How does a small protein hold a surface where greasy side chains lie among acidic ones and exposed loop backbone? This site, on guanosine-3',5'-bis(diphosphate) 3'-pyrophosphohydrolase from Alphaproteobacteria, poses that problem. A binder has to cover nonpolar patches while offering partners to the polar groups it takes away from water.

The target sequence is: MPEPVFTALKPGPPRLEETAALAGHLHAGQVDKAGQPYIGHLVRVSRHLLRLFPDATPDERHAAWLHDAVEDTATTPEDLRALGYSETVIAIVRAVTKTDAAISYAERIDLMAREAPLGALRVKLADLSDNSDPARLATLPPERAASLGARYRAAIARLTEELAARG

The starting binder, a 115-residue nanobody, is: QVQLQESGGGLVQAGGSLRLSCAVSGITFSIYNLYWYRQAPGKQRELVAIIVTDSLTFYADSAKGRFTISRDNTKNTVYLQMDNLKPEDTAVYYCNARRGKTRYWGQGTQVTVSS

A model of the two together, with the target as the first chain:
């Protein structure tokens, strides 16, 4: 007599499509700096990652969808681990998550450039590419658009320099 | 006032099954993601399962193949069907409802699996 078989639903992490859906639902009801649903930012960041880095790894693609989950939702790194996400995904998400440290944005970018894993630099560049989109900046008051634009250009330059140095 | 009330815990022998329920009031249940966590004595609370929609569920590796999360939006209730229980499943089980940074915890229900 054959034994009953208990089949695991899916071993390991969610598939990328499931991660994208999860991330959208984690941010449900949230808006970006331009007042648009936050899911649009996540979609564009995912696209920028592949445009900038056609060889982006599966871990980097998962992390791009999840890059603000710890910062902007009740999600914890421990939740991600329990769901089966790799330590590489978790490390990228941690590296791009703002801490309580009293340091400037520029100092935080420089620290990321010096110490973060490669995937975190890639994900952050994809994030900055969406944030620095002239069409998105144009929706803000001009002085704020100029300030943020300058901030984002400096961050992009610093991280691009580091990626080239790692070579 | 938001309330999450777990029920269905108890004592069960290894290999047995239990079905946990969590009745939710005071929020628009259908727009919240629902979670089950557990906490064994001396351990940190850990995620067991998430349900977003009937077709979008996620499980901790320890729960895959044995536990099934479900929800009934007409009864504002989330369920955890636990099969093939093991002594290491002994814990207080908590339901949790989340939307963005907002979260609400239940009081928990004890599950004890005897060897």
């Amino acid at each position: 007599m054959p034994e009953p078989v208990f089949t695991a639903l899916k071993p390991g992490p969610p598939r990328l499509e499931e991660t994208a859906a999860l991330a959208g639902h984690l941010h449900a009801g949230q808006v970006d700096k331009a007042g648009q649903p936050y899911i649009g930012h996540l979609v564009r960041v995912s696209r920028h990652l592949l445009r900038l880095f056609p060889d982006a790894t599966p871990d980097e693609r998962h992390a791009a969808w999840l890059h603000d989950a710890v910062e902007d939702t009740a999600t914890t790194p421990e939740d991600l681990r329990a769901l089966g996400y790799s330590e590489t995904v978790i490390a990228i998400v941690r590296a791009v998550t703002k801490t309580d440290a009293a340091i400037s944005y520029a100092e935080r970018i420089d620290l990321m450039a010096r110490e973060a894993p490669l995937g975190a630099l890639r994900v952050k560049l994809a994030d900055l590419s969406d944030n620095s989109d002239p069409a998105r900046l144009a929706t803000l008051p001009p002085e704020r658009a100029a300030s943020l634009g300058a901030r984002y250009r400096a961050a992009i330059a610093r991280l691009t320099e580091e990626l080239a140095a790692r070579g | 006032q938001v309330q999450l009330q777990e029920s269905g815990g108890g004592l069960v022998q290894a290999g047995g099954s239990l079905r946990l329920s969590c009745a939710v009031s005071g929020i628009t249940f259908s727009i919240y993601n629902l979670y089950w966590y557990r906490q064994a004595p001396g351990k940190q609370r850990e995620l067991v399962a998430i349900i977003v929609t009937d077709s979008l569920t996620f499980y901790a590796d320890s729960a895959k193949g044995r536990f099934t999360i479900s929800r009934d939006n007409t009864k504002n209730t989330v369920y955890l069907q636990m099969d093939n229980l093991k002594p290491e499943d002994t814990a207080v089980y908590y339901c949790n409802a989340r939307r963005g940074k907002t979260r609400y915890w239940g009081q928990g229900t004890q599950v004890t699996v005897s060897s």

Structures and binding effects alike are computed by a model, not measured. Numbering is sequential along each chain and follows no antibody scheme. Each trial mutates the incumbent, the best design so far.

## Trial 1: F58N

The binder's Phe58, in the CDR2 loop, rests against the target's Pro14, Glu18 and Leu22. What happens when F58N replaces its ring with a small amide?

Prediction: Predicted affinity decreases sharply, and the starting design remains the incumbent. The nanobody adopts a different pose, with Asn58 touching the target's Leu83 and hydrogen bonding to the backbone there and at Ala82. These bonds apparently cannot make up for the nonpolar surface that the ring covers.

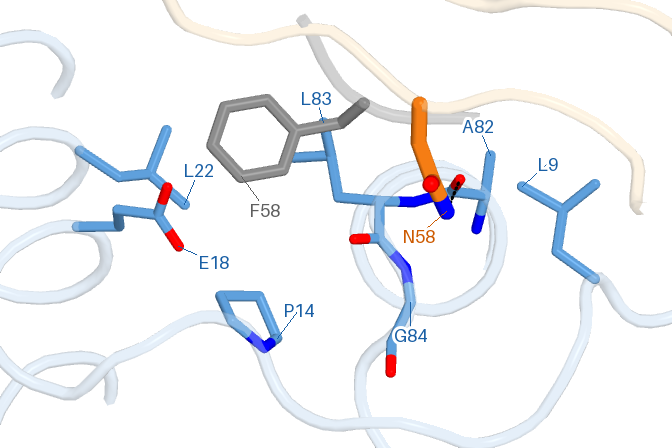
F58N is shown with target residues Leu9, Pro14, Glu18, Leu22, Ala82 and Leu83, the old side chain in gray, the new one in orange and the target in blue. These views use one predicted model apiece and draw its polar contacts as dashes; a bond that most other predictions lack is treated as absent in the text.

## Trial 2: K101Y

In the binder's CDR3, Lys101 hydrogen bonds to the backbone of the target's Glu71 and lies along Asp72 and Thr73. How does the aromatic mutation K101Y fare?

Prediction: The result is a large decrease in predicted affinity, so Lys101 stays. The variant cannot be placed reliably, leaving its contacts unknown. A flexible, positive side chain plausibly suits this acidic loop better than a neutral ring does.

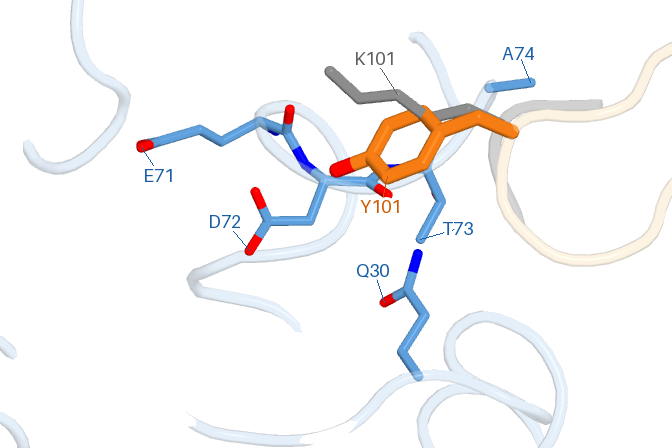
K101Y is laid onto the earlier design's pose, beside target residues Gln30, Glu71, Asp72, Thr73 and Ala74.

## Trial 3: F58R

The target patch under the binder's Phe58 includes the acidic Glu18 as well as Pro14 and Leu22. What does a positive charge, F58R, do here?

Prediction: Predicted affinity decreases steeply, and the mutation is dropped. No dependable pose emerges. Arginine could in principle pair with glutamate, but it is probably a poor cover for proline and leucine.

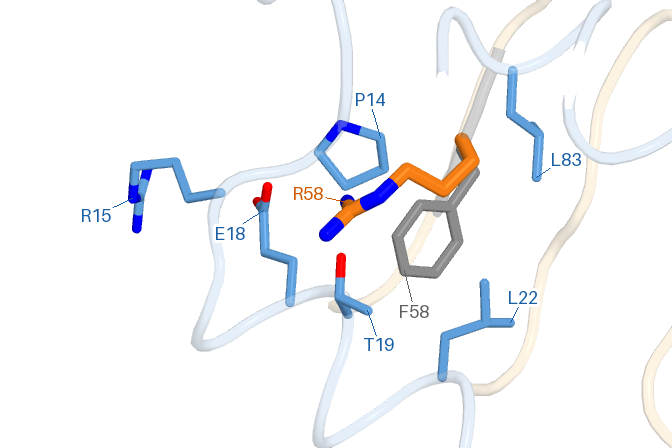
F58R is overlaid on the earlier design's pose, among target residues Pro14, Arg15, Glu18, Thr19, Leu22 and Leu83.

## Trial 4: F58V

F58V keeps the binder's side chain nonpolar but shrinks it. How does that affect the fit against the target's Pro14, Glu18 and Leu22?

Prediction: A large decrease in predicted affinity leaves the incumbent in place. The complex is too uncertain for its contacts to be read. Nonpolar character alone seems insufficient, perhaps because short, branched valine lacks the reach and flat face of the ring.

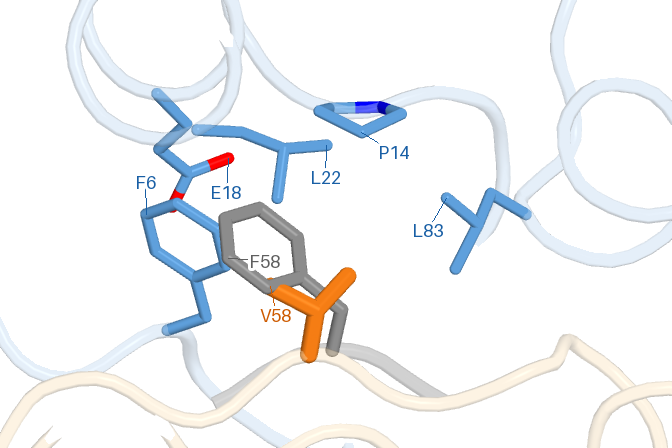
F58V appears with target residues Phe6, Pro14, Glu18, Leu22 and Leu83.

## Trial 5: R98W

Arg98, in the binder's CDR3, forms a salt bridge with the target's Asp79, and both touches Ala74 and hydrogen bonds to its backbone. What follows from R98W?

Prediction: Predicted affinity decreases, and Arg98 is retained. Trp98 settles against the target's Leu26, Thr73 and Ala74, while the binder's Arg103 takes over the salt bridge and backbone bond. Elsewhere, binder Asn33 loses its bond to target His25, and binder Leu56 leaves target Ala21. Making room for the large ring may cost more than its packing returns.

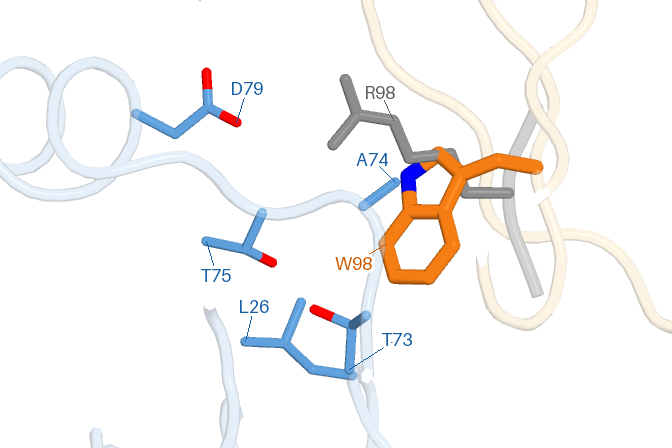
R98W is shown beside target residues Leu26, Thr73, Ala74, Thr75 and Asp79.

## Trial 6: K101L

The binder's Lys101 bonds to the backbone of target Glu71 and also leans on Asp72 and Thr73. What if K101L offers that loop a purely hydrocarbon side chain?

Prediction: Predicted affinity decreases greatly, and the incumbent holds. The pose shifts, bringing Leu101 against target Pro77. Binder Asn33 and Lys64 lose their bonds to the backbone of target His25 and Lys10, respectively. Together with the tyrosine result, this suggests that lysine's charged tip matters and that packing alone cannot replace it.

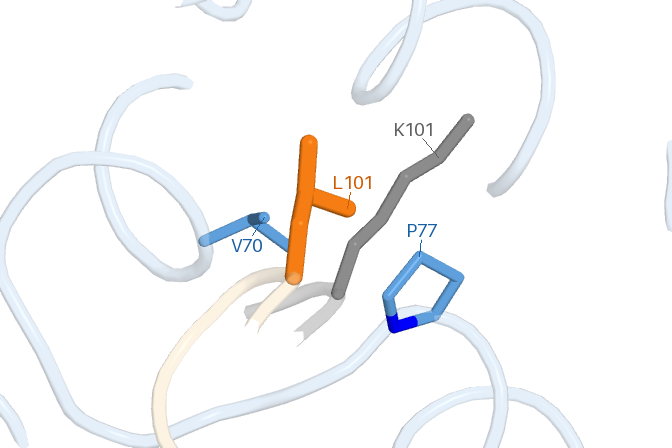
K101L is drawn with target residues Val70 and Pro77, the old binder laid onto the new pose.

## Trial 7: N33P

Asn33, in the binder's CDR1, hydrogen bonds to the backbone of the target's His25. What is the effect of a rigid proline, N33P?

Prediction: The mutation decreases predicted affinity and is set aside. Pro33 touches His25 without bonding to it, and binder Lys64 loses its bond to target Lys10. Binder Tyr32 now meets target Ala28, and binder Lys101 and Arg103 gain bonds to the backbone of target Val70 and Ala74. The lost bonds, or proline's constraint on the loop, presumably outweigh these gains.

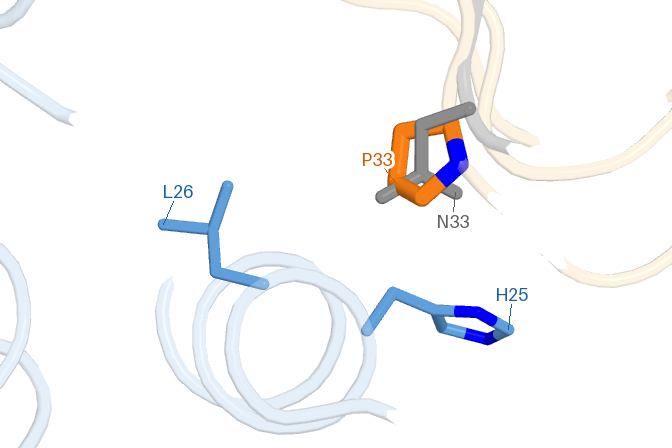
N33P is shown next to target residues His25 and Leu26.

## Trial 8: Y59L

Tyr59, in the binder's CDR2, only grazes the target's Ala82 and Leu83. What does Y59L change?

Prediction: Predicted affinity increases, and this variant becomes the incumbent. Leu59 nestles against Leu9, in a loop near the target's N terminus. The likely gain is that a snug contact between leucines replaces a ring that contributes little to the interface.

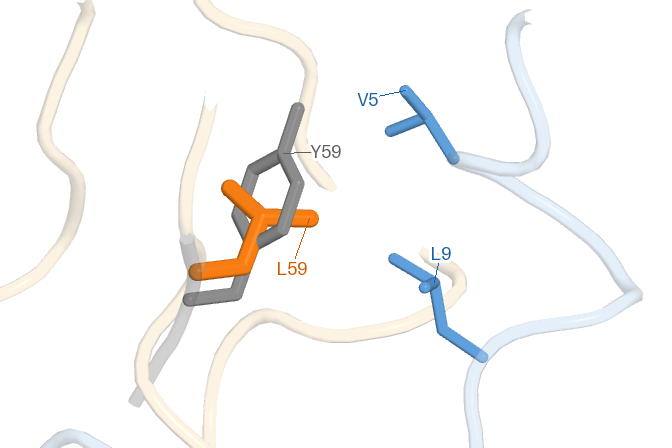
Y59L appears with target residues Val5 and Leu9.

## Trial 9: F58H

With Leu59 beside it, the binder's Phe58 still covers target Pro14, Glu18 and Leu22. How does a smaller, polar ring, F58H, compare?

Prediction: There is a steep decrease in predicted affinity, so Phe58 stays. The model finds no trustworthy arrangement for the variant. Histidine is flat, but it probably covers too little of the patch, and its nitrogens are costly to bury without partners.

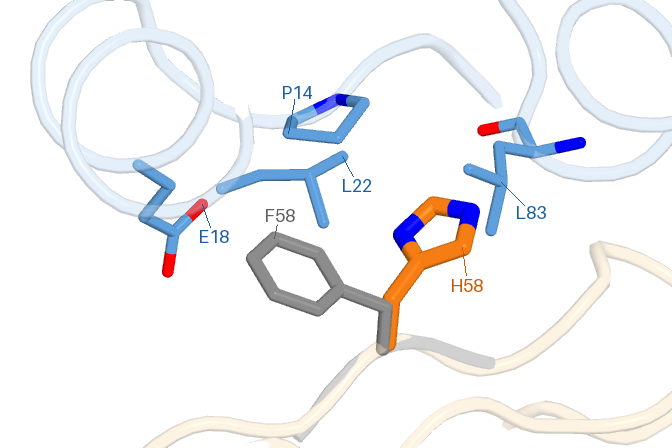
F58H is laid onto the earlier design's pose, with target residues Pro14, Glu18, Leu22 and Leu83.

## Trial 10: S55N

Ser55, in the binder's CDR2, has no consistent contact with the target. Does the longer polar side chain of S55N make a difference?

Prediction: Predicted affinity is essentially unchanged, and the incumbent keeps Ser55. Asn55 merely brushes the target's Phe6. The position probably remains mostly in water, where either residue is comfortable.

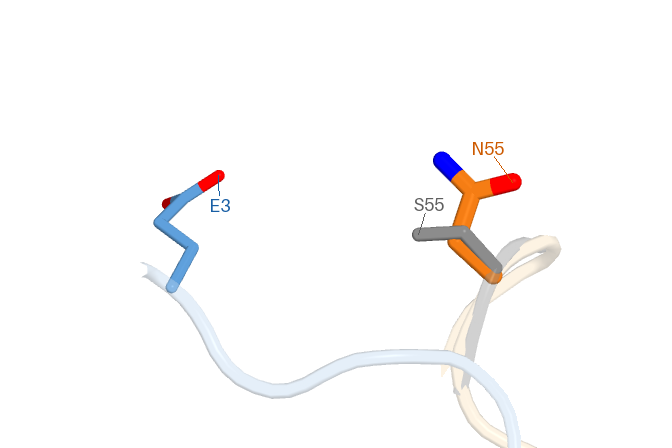
S55N is shown with target residue Glu3.

## Trial 11: R103Q

Arg103, in the binder's CDR3, lies against the target's Ala74. What happens when R103Q shortens it and removes its charge?

Prediction: An increase in predicted affinity carries R103Q forward alongside Y59L. Gln103 makes only glancing contact with Ala74, and binder Arg98 loses its bond to that residue's backbone. These contact changes do not explain the gain.

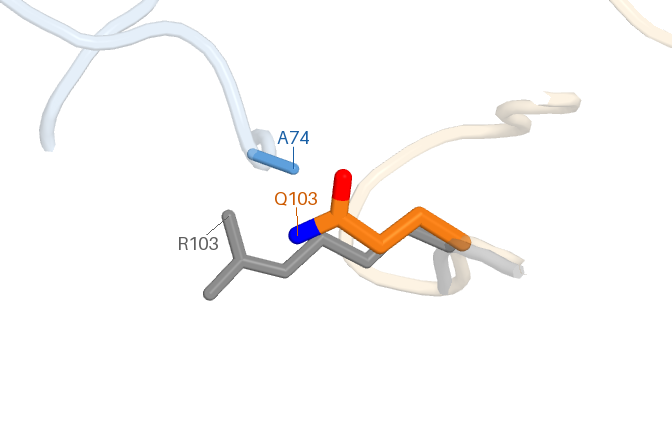
R103Q is drawn beside target residue Ala74.

## Trial 12: F58R with Leu59 and Gln103

In the updated incumbent, Phe58 keeps its place on target Pro14, Glu18 and Leu22. How does F58R behave in this setting?

Prediction: Predicted affinity decreases sharply, and the mutation is discarded. Arg58 forms a salt bridge with target Glu18, touches Leu9, Pro14 and Leu83, and bonds to the Leu83 backbone. However, it leaves target Leu22, while binder Leu56 parts from target Ala21 and binder Asp61 loses a bond to the backbone of target Gly12. Even with a charge partner, arginine seems unable to replace the ring's fit.

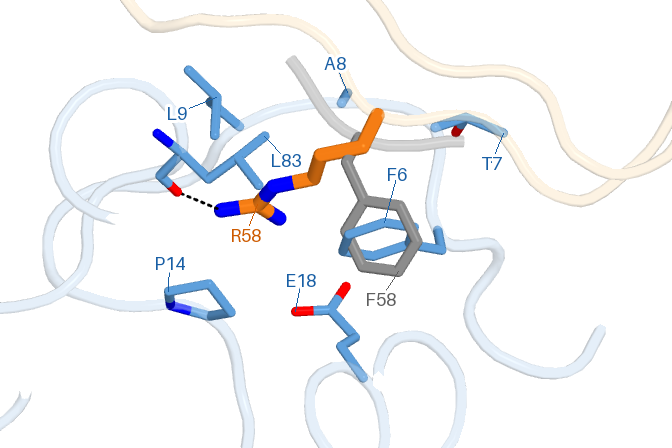
F58R appears among target residues Phe6, Thr7, Ala8, Leu9, Pro14, Glu18 and Leu83.

## Trial 13: F58W

F58W enlarges the aromatic surface that the binder presents to target Pro14, Glu18 and Leu22. How does the patch respond?

Prediction: Predicted affinity decreases by a wide margin, and the incumbent is unchanged. Trp58 makes no lasting contact with the target. Its fused rings may be too bulky for the space that phenylalanine occupies.

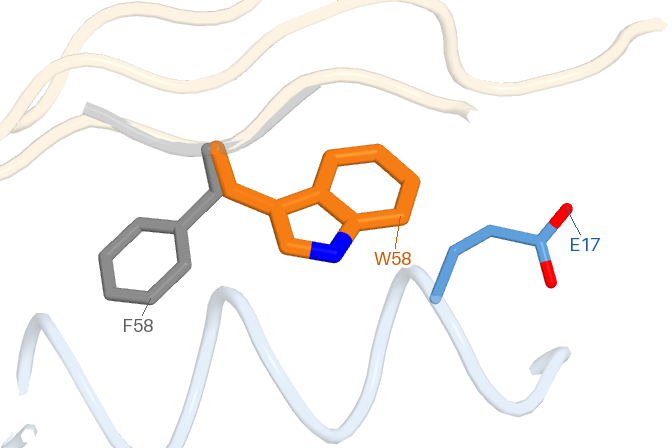
F58W is shown with target residue Glu17, the old binder laid onto the new pose.

## Trial 14: G100T

Gly100, in the binder's CDR3, forms a main-chain hydrogen bond with the backbone of target Ala74. What comes of adding a side chain through G100T?

Prediction: The decrease in predicted affinity is large, so Gly100 remains. No reliable pose is available to show why. Glycine allows close approach and unusual backbone angles, and branched threonine could interfere with either.

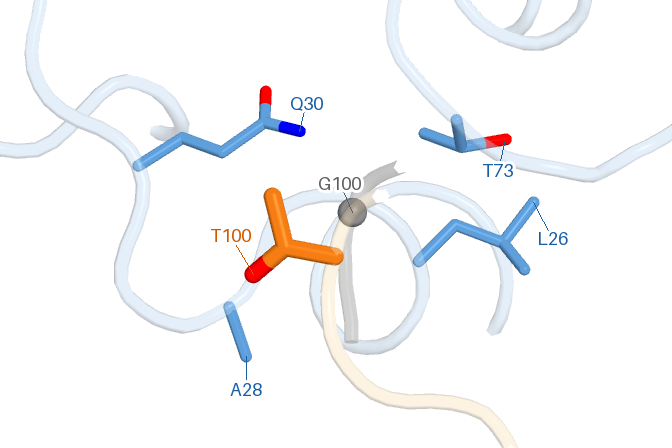
G100T is drawn with target residues Leu26, Ala28, Gln30 and Thr73.

## Trial 15: Y35R

Tyr35, in the binder's CDR1, lightly touches the target's Leu26. What does the positively charged mutation Y35R do?

Prediction: Predicted affinity decreases heavily, and Tyr35 is kept. Arg35 forms a salt bridge with target Asp79, and binder Arg98 regains its bond to target Ala74, but binder Asn33 loses its bond to target His25. In the incumbent, Asp79 already has partners in binder Tyr37 and Arg98, so another arginine may add crowding and buried charge for little return.

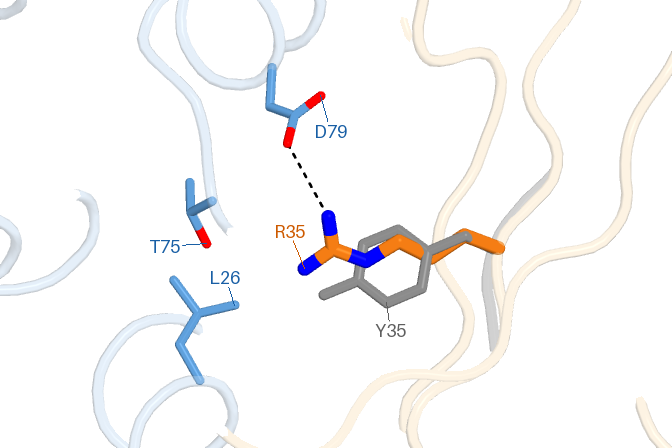
Y35R appears beside target residues Leu26, Thr75 and Asp79.

## Trial 16: V52T

Val52, in the binder's CDR2, sits against the target's His25. What happens when V52T swaps a methyl group for a hydroxyl?

Prediction: Predicted affinity increases, and V52T joins the incumbent. Thr52 keeps the contact with His25, and binder Asp54 gains a hydrogen bond to that histidine. Binder Leu56 and Arg99 lose touch with target Ala21 and Ala28, respectively. Threonine plausibly preserves valine's shape while making the surroundings of the histidine more hospitable to a polar partner.

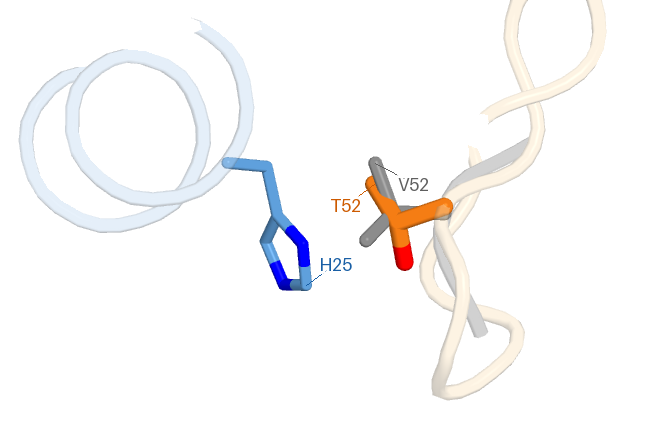
V52T is shown against target residue His25.

## Trial 17: F58R with Thr52

The binder's CDR2 now carries Thr52, and Phe58 still meets target Pro14, Glu18 and Leu22. What does F58R do in this version of the loop?

Prediction: Once more, predicted affinity decreases greatly, and Phe58 stays. Arg58 gives up the ring's contacts and hydrogen bonds to target Tyr85. Binder Asp54 gains packing against target His25, while binder Asp61 loses its bond to target Gly12. Similar losses in three backgrounds point to a mismatch at position 58 itself.

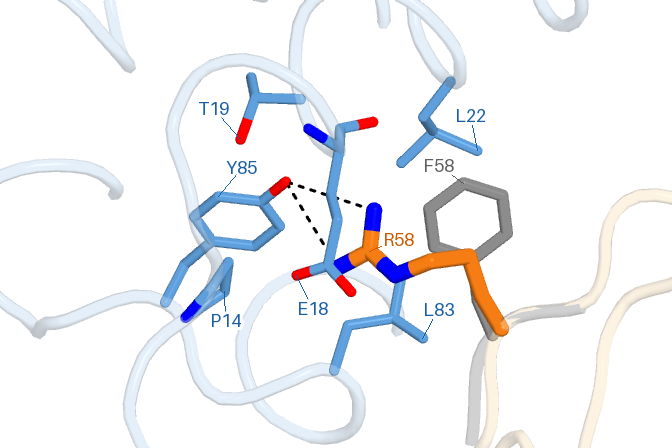
F58R is drawn among target residues Pro14, Glu18, Thr19, Leu22, Leu83 and Tyr85.

## Trial 18: F58Y

F58Y adds a hydroxyl to the binder ring that lies on target Pro14, Glu18 and Leu22. What is the effect?

Prediction: Predicted affinity holds about level, so the incumbent keeps Phe58. Tyr58 preserves the ring's packing and adds hydrogen bonds to the backbone of target Glu18 and Leu22, while binder Arg99 returns to target Ala28. The six-membered ring appears to be what counts, and the new bonds may only repay the cost of taking the hydroxyl out of water.

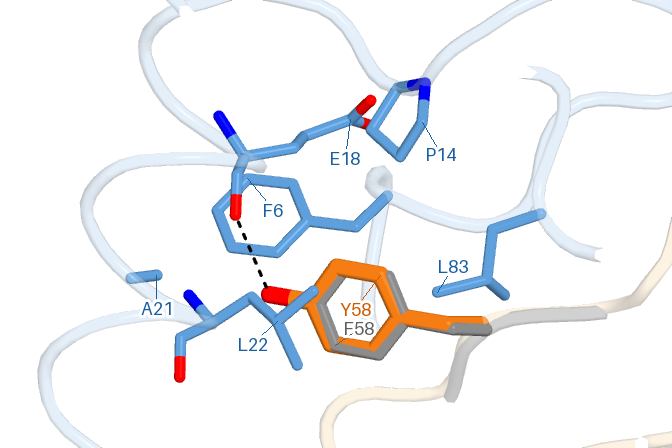
F58Y appears with target residues Phe6, Pro14, Glu18, Ala21, Leu22 and Leu83.

## Which design comes out best?

The best design carries V52T, Y59L and R103Q. Its predicted affinity is far higher than that of the starting nanobody, and its interface is modelled with confidence.

Its sequence is: QVQLQESGGGLVQAGGSLRLSCAVSGITFSIYNLYWYRQAPGKQRELVAIITTDSLTFLADSAKGRFTISRDNTKNTVYLQMDNLKPEDTAVYYCNARRGKTQYWGQGTQVTVSS

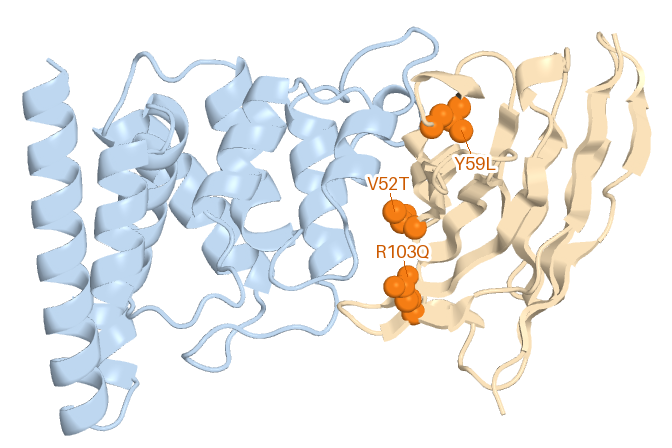
The whole final complex is shown with the target in pale blue, the binder in pale orange and the side chains changed by V52T, Y59L and R103Q as orange spheres.

## What does this target want from a binder?

The predictions favor a six-membered aromatic ring at binder position 58, lying on target Pro14, Glu18 and Leu22. Phenylalanine and tyrosine serve about equally. Next door, they favor leucine at 59, which reaches target Leu9 when introduced, although that contact is not prominent in the final model. Binder Leu47, Ile50 and Ala60 cover target Ala82 and Leu83, while binder Asp61 and Lys64 bond to target backbone, but no trial tests these positions.

Around target His25, the predictions favor compact polar residues: binder Asn33 for the backbone, and Thr52 against the histidine with Asp54 bonding to it. Along the acidic stretch from target Glu71 to Asp79, they favor binder Arg98 for the salt bridge, Gly100 for backbone pairing and Lys101 for a flexible, charged reach. At binder position 103, neutral glutamine is preferred to arginine, for reasons the contacts leave open.

The predictions argue against a much smaller, bulkier or charged residue at 58, or histidine there, and against hydrophobic replacements at 98 or 101, proline at 33, threonine at 100 and arginine at 35. A new salt bridge or hydrogen bond is not enough by itself: several variants gain one while disturbing existing contacts, and their predicted affinity decreases.